Nanobody mutations against an SH3 domain-containing protein

The target is an SH3 domain-containing protein from unclassified Anaerolineae.

Target sequence: MSRTSSTPQVEITPTSTMGPELPPSPTPPELPEQDFDHGQLVTVFGTGGDGLRLRNAPDLDAAIGFLGLENEVFRVIDGPIDSDGYIWWYLVNPYEGSKSGWAVANYLRSADAP

Starting nanobody, numbered sequentially: QVQLVESGGGLVQPGGSLRLSCAASGFTISTYIMGWYRQAPGKQRELVARFINDDQTDYADSVKGRFTISGDNAKNTVYLQMNSLKPEDTAVYYCNANGGRLPRRLGDEDYWGQGTQVTVSS

Co-folded model of the target and the binder:
């Protein structure tokens, strides 16, 4: 990143520090091993405090319709769709239908995971 | 090129109001989580407010009921209306755009403005 701020980046830590706070080194944009069934429950996992963006389309340039929090539960309704180098699933909160949208698989896991 | 430009800071008396603006270019604000942070001398930077969309906003407890964050997609601008200002609100206020962390975009999704000074003093 060549962008420079006079203040440290806000990253996975709440502390403002000088220098880049890089998340784990990027791996190739491999699809996660997640393979969900329609109707299955999933939880938000591994966002590092940033939340899971539920978007109006399966596209990184689509508007964010809802921000899901870590451990929040959703039902898989549609997908998968391969777009922008990610696998996307359409999620709906089982109790509040307006909490819905397309989300990348990278931060989902089965709700029944051990 | 992504750019965030804050404006609207200044000196105000306790109980006064200010409206901060953050004009964004190089991306559409609805595709990022927009936020205001502040840093007072000798203190850590803290979240003030986040704007996810018209229906989902978050506030620090210290500003709830006094500050309102909003977005104007047509102007690609986020605002912070600050009412009932107190001396403890004195800080440099920074606009932030957070794209989240994804494997392909790791380490490059936070953008920051240069900051605008807010001083609340008699």
């Amino acid at each position: 990143m060549s962008r420079t701020s006079s203040t440290p980046q806000v990253e996975i830590t709440p502390t403002s520090t000088m220098g880049p706070e890089l998340p784990p080194s990027p791996t190739p944009p491999e699809l996660p091993e997640q393979d969900f069934d329609h109707g299955q429950l999933v939880t938000v996992f591994g966002t590092g405090g940033d939340g899971l963006r539920l978007r109006n389309a399966p596209d990184l340039d689509a508007a964010i319709g809802f921000l899901g929090l870590e451990n929040e539960v959703f039902r898989v309704i549609d997908g998968p769709i391969d777009s922008d180098g990610y696998i996307w699933w359409y999620l709906v909160n089982p109790y509040e239908g307006s909490k819905s949208g397309w989300a990348v698989a990278n931060y989902l896991r089965s709700a029944d995971a051990p | 090129q992504v750019q965030l430009v804050e404006s609207g800071g200044g000196l105000v008396q306790p109980g006064g109001s200010l409206r901060l603006s953050c004009a964004a270019s190089g991306f559409t604000i609805s595709t990022y989580i927009m936020g205001w942070y502040r840093q007072a001398p000798g203190k850590q930077r803290e979240l003030v407010a986040r704007f996810i969309n018209d229906d989902q906003t978050d506030y620090a407890d210290s500003v709830k009921g006094r500050f309102t964050i909003s977005g104007d997609n047509a102007k690609n601008t986020v605002y912070l209306q600050m009412n009932s200002l107190k001396p403890e609100d004195t800080a440099v206020y920074y606009c932030n755009a957070n794209g989240g962390r994804l494997p392909r975009r790791l380490g490059d999704e936070d953008y920051w403005g240069q900051g605008t000074q807010v001083t609340v003093s008699s």

Every structure here, and every gain, loss or tie, is a computed estimate rather than a measurement.

Q: The nanobody's G99 backbone hydrogen-bonds to target R53, and its R104 grazes target Y86. Where is the G99D/R104H mutant predicted to land relative to the starting design?

A: Far below it. The pose shifts; D99 keeps the backbone bond, but H104 finds no steady partner. These contacts hardly explain so large a drop.

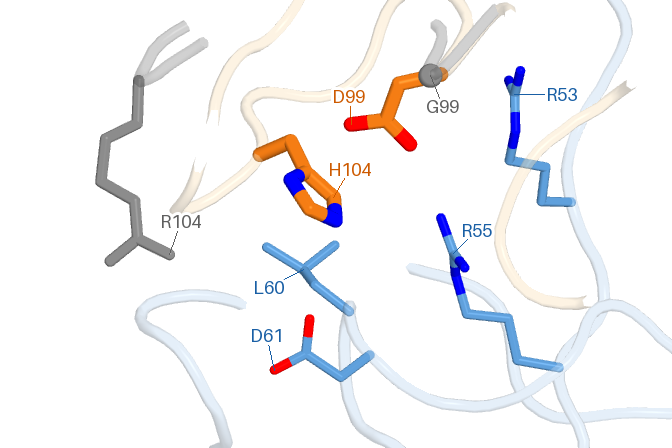
G99D and R104H near target R53, R55, L60 and D61, with old side chains gray, new ones orange and target residues blue. Only one of the repeated predictions is pictured each time, with dashes for its possible hydrogen bonds; only those that persist from model to model count as bonds in the text.

Q: Q56 packs against target F66 and L67, bonding to L67's backbone, while L102 rests on target Y86 and Y107. Would Q56V/L102Q change predicted binding?

A: Yes, weakening it greatly. V56 lacks a polar side chain and keeps only F66. Q102 leaves the tyrosines for target G51, L52 and R53. Either loss could be responsible.

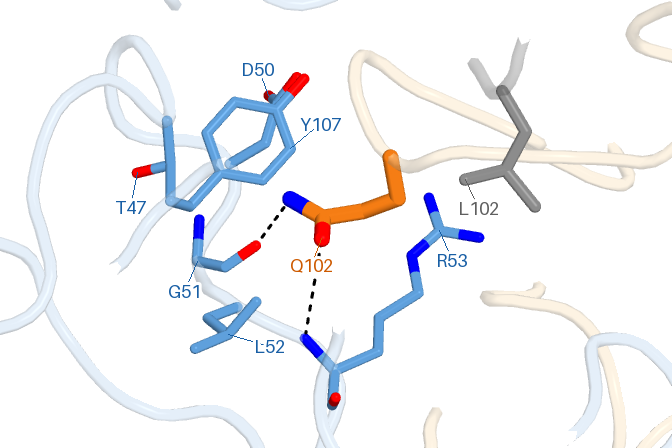
L102Q with target D50, G51, L52, R53 and Y107.

Q: R50 brushes target L67, and R105 brushes target L60 and Y86. What is your best estimate of how R50W/R105V affects binding?

A: It weakens it sharply, by this estimate. W50 has no stable contact and V105 only skims Y86. Such marginal contacts say little, though removing two positive charges may matter.

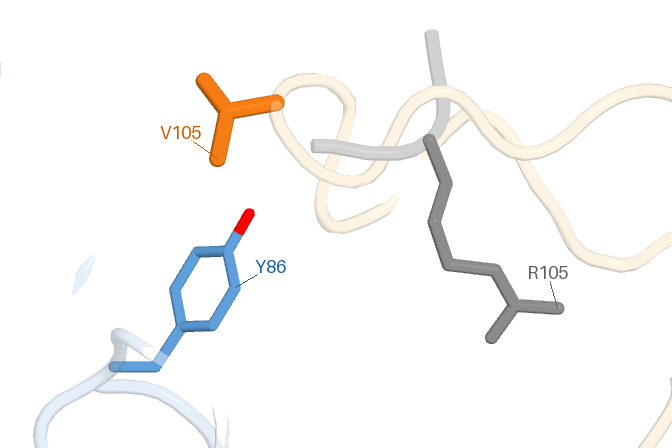
R105V beside target Y86.

Q: T31 lies against target D61 and A62, its backbone bonded to target R55; L102 sits on the target's tyrosines. How does T31K/L102M stack up on predicted binding?

A: Behind the current lead, still the starting design. K31 gains a salt bridge to D61 but loses A62, and M102 trades Y86 for N106. Flexible methionine may fit this patch less snugly than leucine.

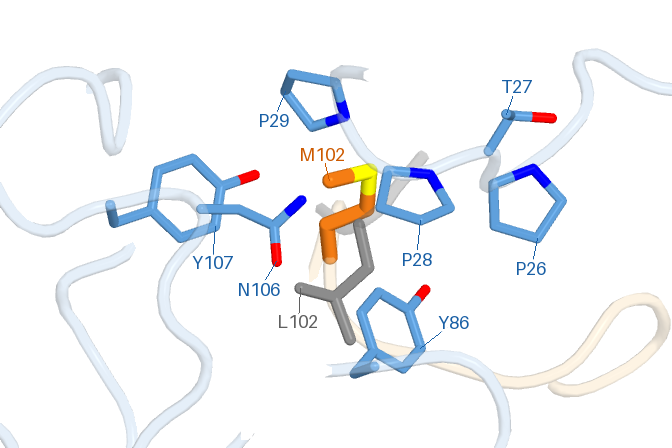
L102M with target P28, Y86, N106 and Y107.

Q: N53 hydrogen-bonds to the backbone of target G65, and G100 lightly touches target D50 and R53. How is N53F/G100S expected to bind compared with the current lead?

A: Much more weakly, with no reliable pose. Phenylalanine cannot make asparagine's side-chain hydrogen bond, a plausible cause, although serine may contribute.

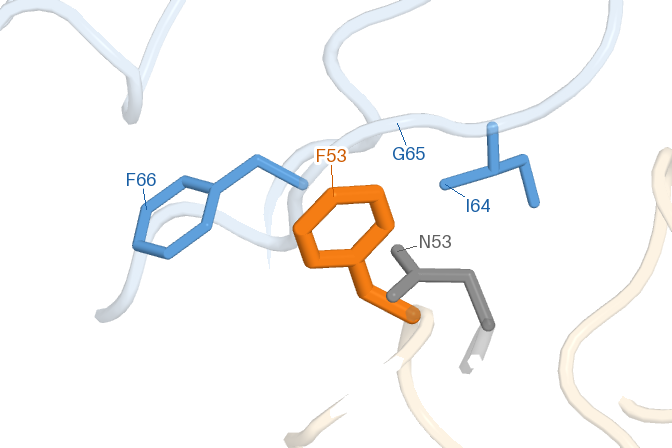
N53F beside target I64, G65 and F66.

Q: Y32 just reaches target I64, and R50 just reaches target L67. Where does Y32L/R50A land in the predictions?

A: Far below the current lead. L32 grazes target R53 and I64, while A50 makes no lasting contact. Both mutants lacking R50 fare badly, so it may support the nanobody's binding shape, but neither isolates it.

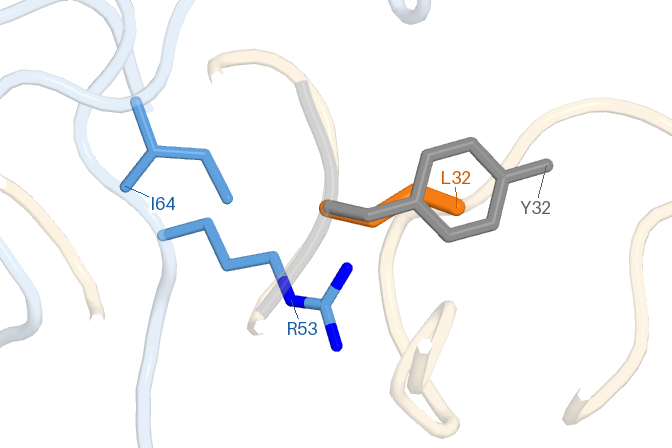
Y32L near target R53 and I64.

Q: E109 and D110, in CDR3, have no steady contact with the target. Would E109Q/D110E make any difference to modelled binding?

A: Yes, it strengthens it, and this mutant becomes the current lead. Neither new residue holds the target, but in the shifted pose R104 bonds to target G85's backbone. I52 also gains target I64, as it does in several weaker mutants. The benefit is probably indirect, perhaps through loop shape or reduced negative charge.

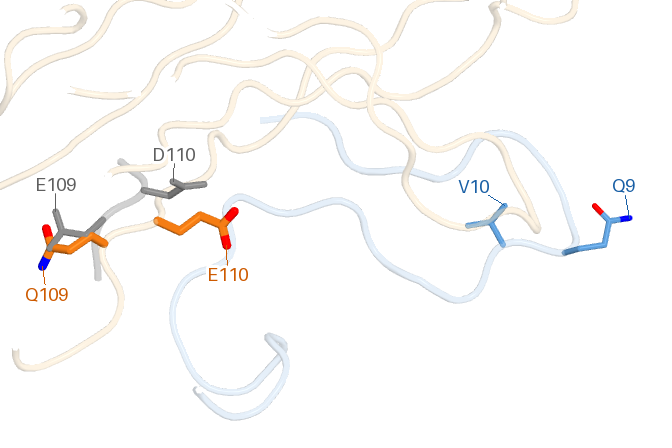
E109Q and D110E with target Q9 and V10.

Q: T31 contacts target R55 and D61, and L102 now nestles among target L60, Y86, V104 and N106. Does T31L/L102Q strengthen, weaken or preserve predicted binding?

A: It weakens it severely, and no dependable pose emerges. Glutamine again puts a polar group in place of a well-packed leucine, and L31 may be too bulky.

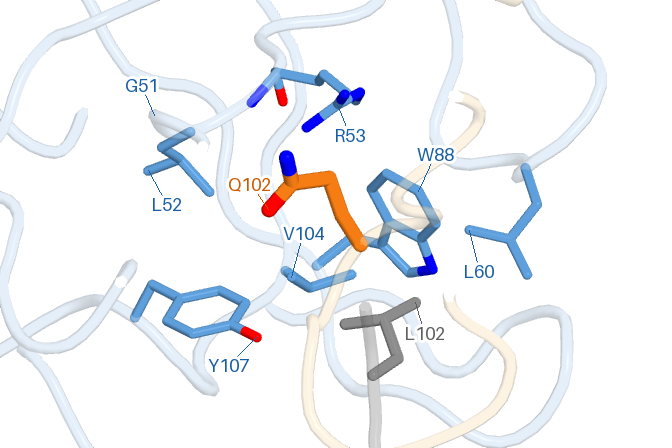
L102Q with target G51, L52, R53, L60, V104 and Y107.

Q: Y32 skims target I64. P103 packs against target P28, P29 and N106, with a backbone bond to target Y86. How does Y32I/P103M stack up in the model?

A: Behind the current lead. I32 still skims I64, but M103 merely brushes target L60. Elsewhere, R101 gains a salt bridge to target D50 while N98 loses a bond to target R53. Proline's rigidity may help hold CDR3 in place.

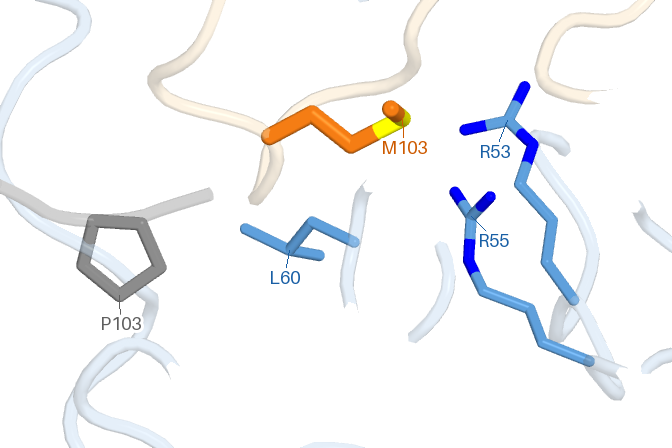
P103M near target R53, R55 and L60.

Q: Q56 holds target F66 and L67, and G99's backbone bonds to target R53. How is Q56W/G99E predicted to bind?

A: Far more weakly than the current lead, without a trustworthy pose. Tryptophan may not fit where glutamine reaches L67's backbone, and position 99 may need glycine's flexibility.

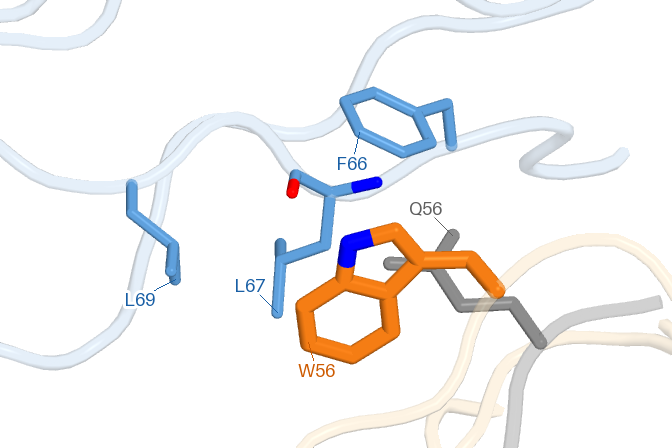
Q56W beside target F66, L67 and L69.

Q: T31 meets target R55 and D61, while G100 hardly touches target R53. Where is T31A/G100D expected to land?

A: Above the current lead, which it replaces, keeping Q109 and E110. A31 retains both contacts, so they evidently do not need threonine's hydroxyl. D100 forms a salt bridge with R55 and packs against target L60. That charge pairing is an appealing explanation, but the two mutations arrive together.

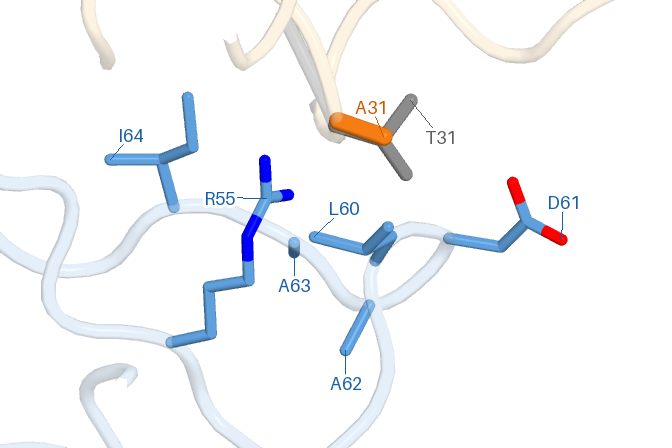
T31A with target R55, L60, D61, A62 and A63.

Q: D100 pairs with target R55 and touches L60; L102 contacts target L60, Y86, V104, N106 and Y107. Would D100G/L102Y alter predicted binding?

A: Essentially no, and the current lead stays. The salt bridge disappears, but Y102 hydrogen-bonds to R55 while keeping L60, Y86 and V104, and G99's backbone also reaches R55. These bonds may compensate for the missing aspartate.

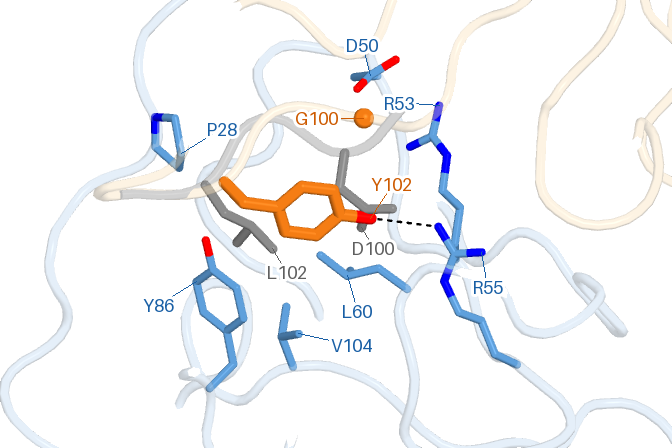
D100G and L102Y with target D50, R53, R55, L60, Y86 and V104.

Q: S30 packs against target A63 and pairs backbones with target I64; N53 bonds to the backbones of target I64 and G65. What is your estimate for binding with S30M/N53Y?

A: Weaker than the current lead, by this estimate. M30 preserves serine's contacts, whereas Y53 makes no steady ones. As with phenylalanine, a ring seems a poor substitute for the small amide.

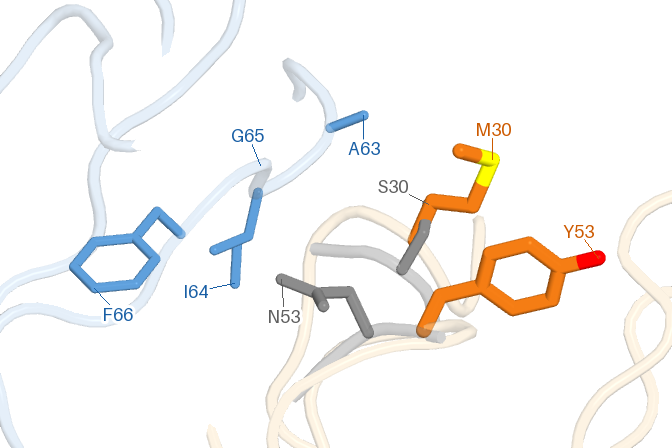
S30M and N53Y along target A63, I64, G65 and F66.

Q: P103's backbone bonds to target Y86, and R104 bonds to target G85's backbone. How does P103G/R104K stack up on computed binding?

A: Behind the current lead. G103 loses contact, and K104 engages Y86 instead of G85. N53's bond to target I64 and L102's contact with target L60 also go, suggesting that a looser loop unsettles the wider interface.

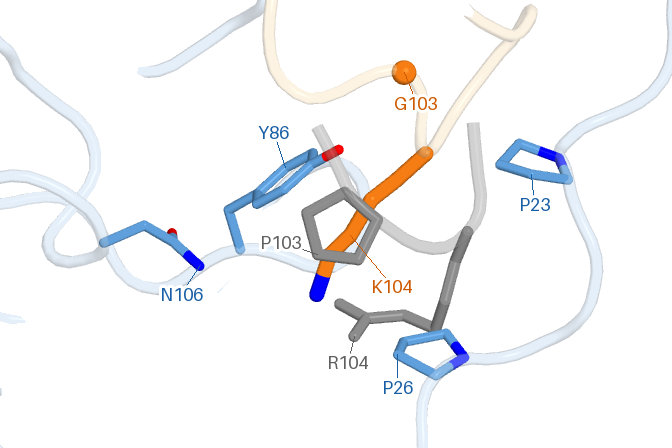
P103G and R104K near target P23, P26, Y86 and N106.

Q: A31 contacts target R55 and D61, and L102 fills the patch around target Y86. How is A31T/L102Y expected to bind?

A: Much more weakly than the current lead. T31 adds target A62, but Y102 keeps only target Y107, and R101 loses its backbone bond to that residue. Tyrosine is tolerated alongside A31 and G100, so its fit probably depends on one or both of those positions.

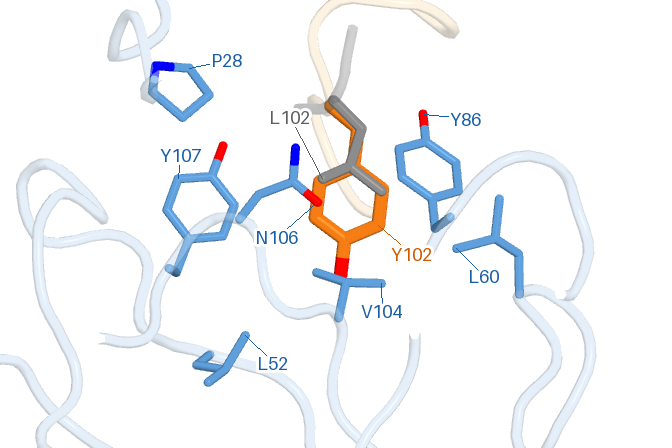
L102Y with target L60, Y86, V104, N106 and Y107.

Q: I52 packs against target I64 and L67, and D100 contacts target R55 and L60. Where does I52V/D100T land in the predictions?

A: Below the current lead. V52 keeps both partners. T100 hydrogen-bonds to R55 without the charge pairing or L60 contact, and N53 loses its bond to I64. Weaker engagement of R55 may be responsible, though the smaller valine could contribute.

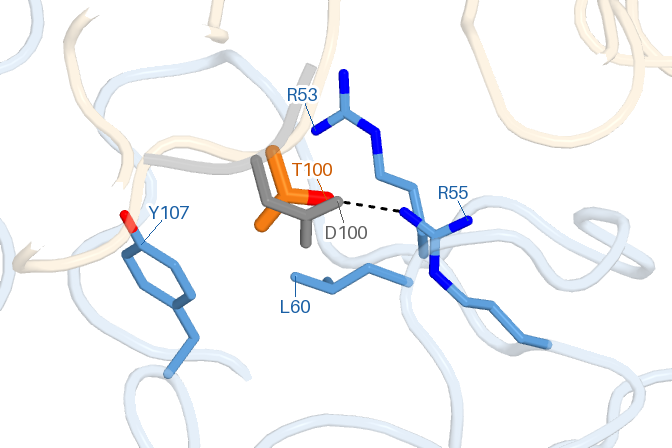
D100T with target R53, R55, L60 and Y107.

The best design overall carries T31A, G100D, E109Q and D110E. It has a confidently modelled interface and is predicted to bind better than the start.

Final sequence: QVQLVESGGGLVQPGGSLRLSCAASGFTISAYIMGWYRQAPGKQRELVARFINDDQTDYADSVKGRFTISGDNAKNTVYLQMNSLKPEDTAVYYCNANGDRLPRRLGDQEYWGQGTQVTVSS

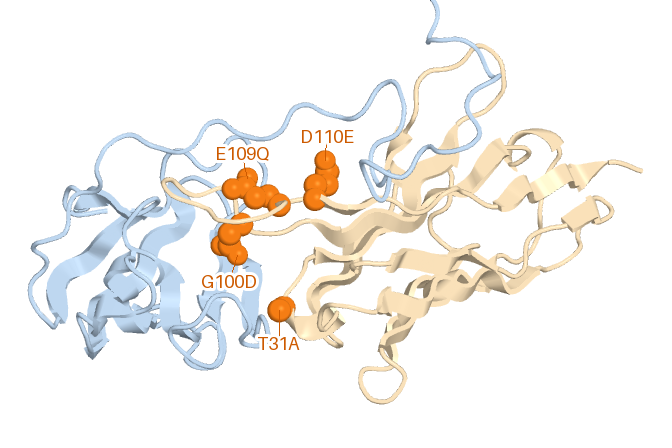
The final complex, with the target pale blue, the nanobody pale orange and the mutated side chains as orange spheres.

Q: What does this target want from a binder?

A: Along target I64 to L67, the predictions favor backbone pairing from S30, hydrogen-bonding amides at nanobody positions 53 and 56, and hydrophobic packing from I33 and I52. Target R53 is held by N98 and G99. Around target R55, they favor a small residue at 31 and a polar partner, here D100, though Y102 with G100 does about as well. The patch around target Y86 suits leucine at 102, followed by P103 and R104. Away from the interface, the Q109/E110 pair is favored.

They argue against aromatic rings at 53, acids at 99, long side chains at 31, glutamine at 102, and replacing Y32, R50, Q56 or P103. Every mutant carries two mutations, so these single-position preferences remain inferences.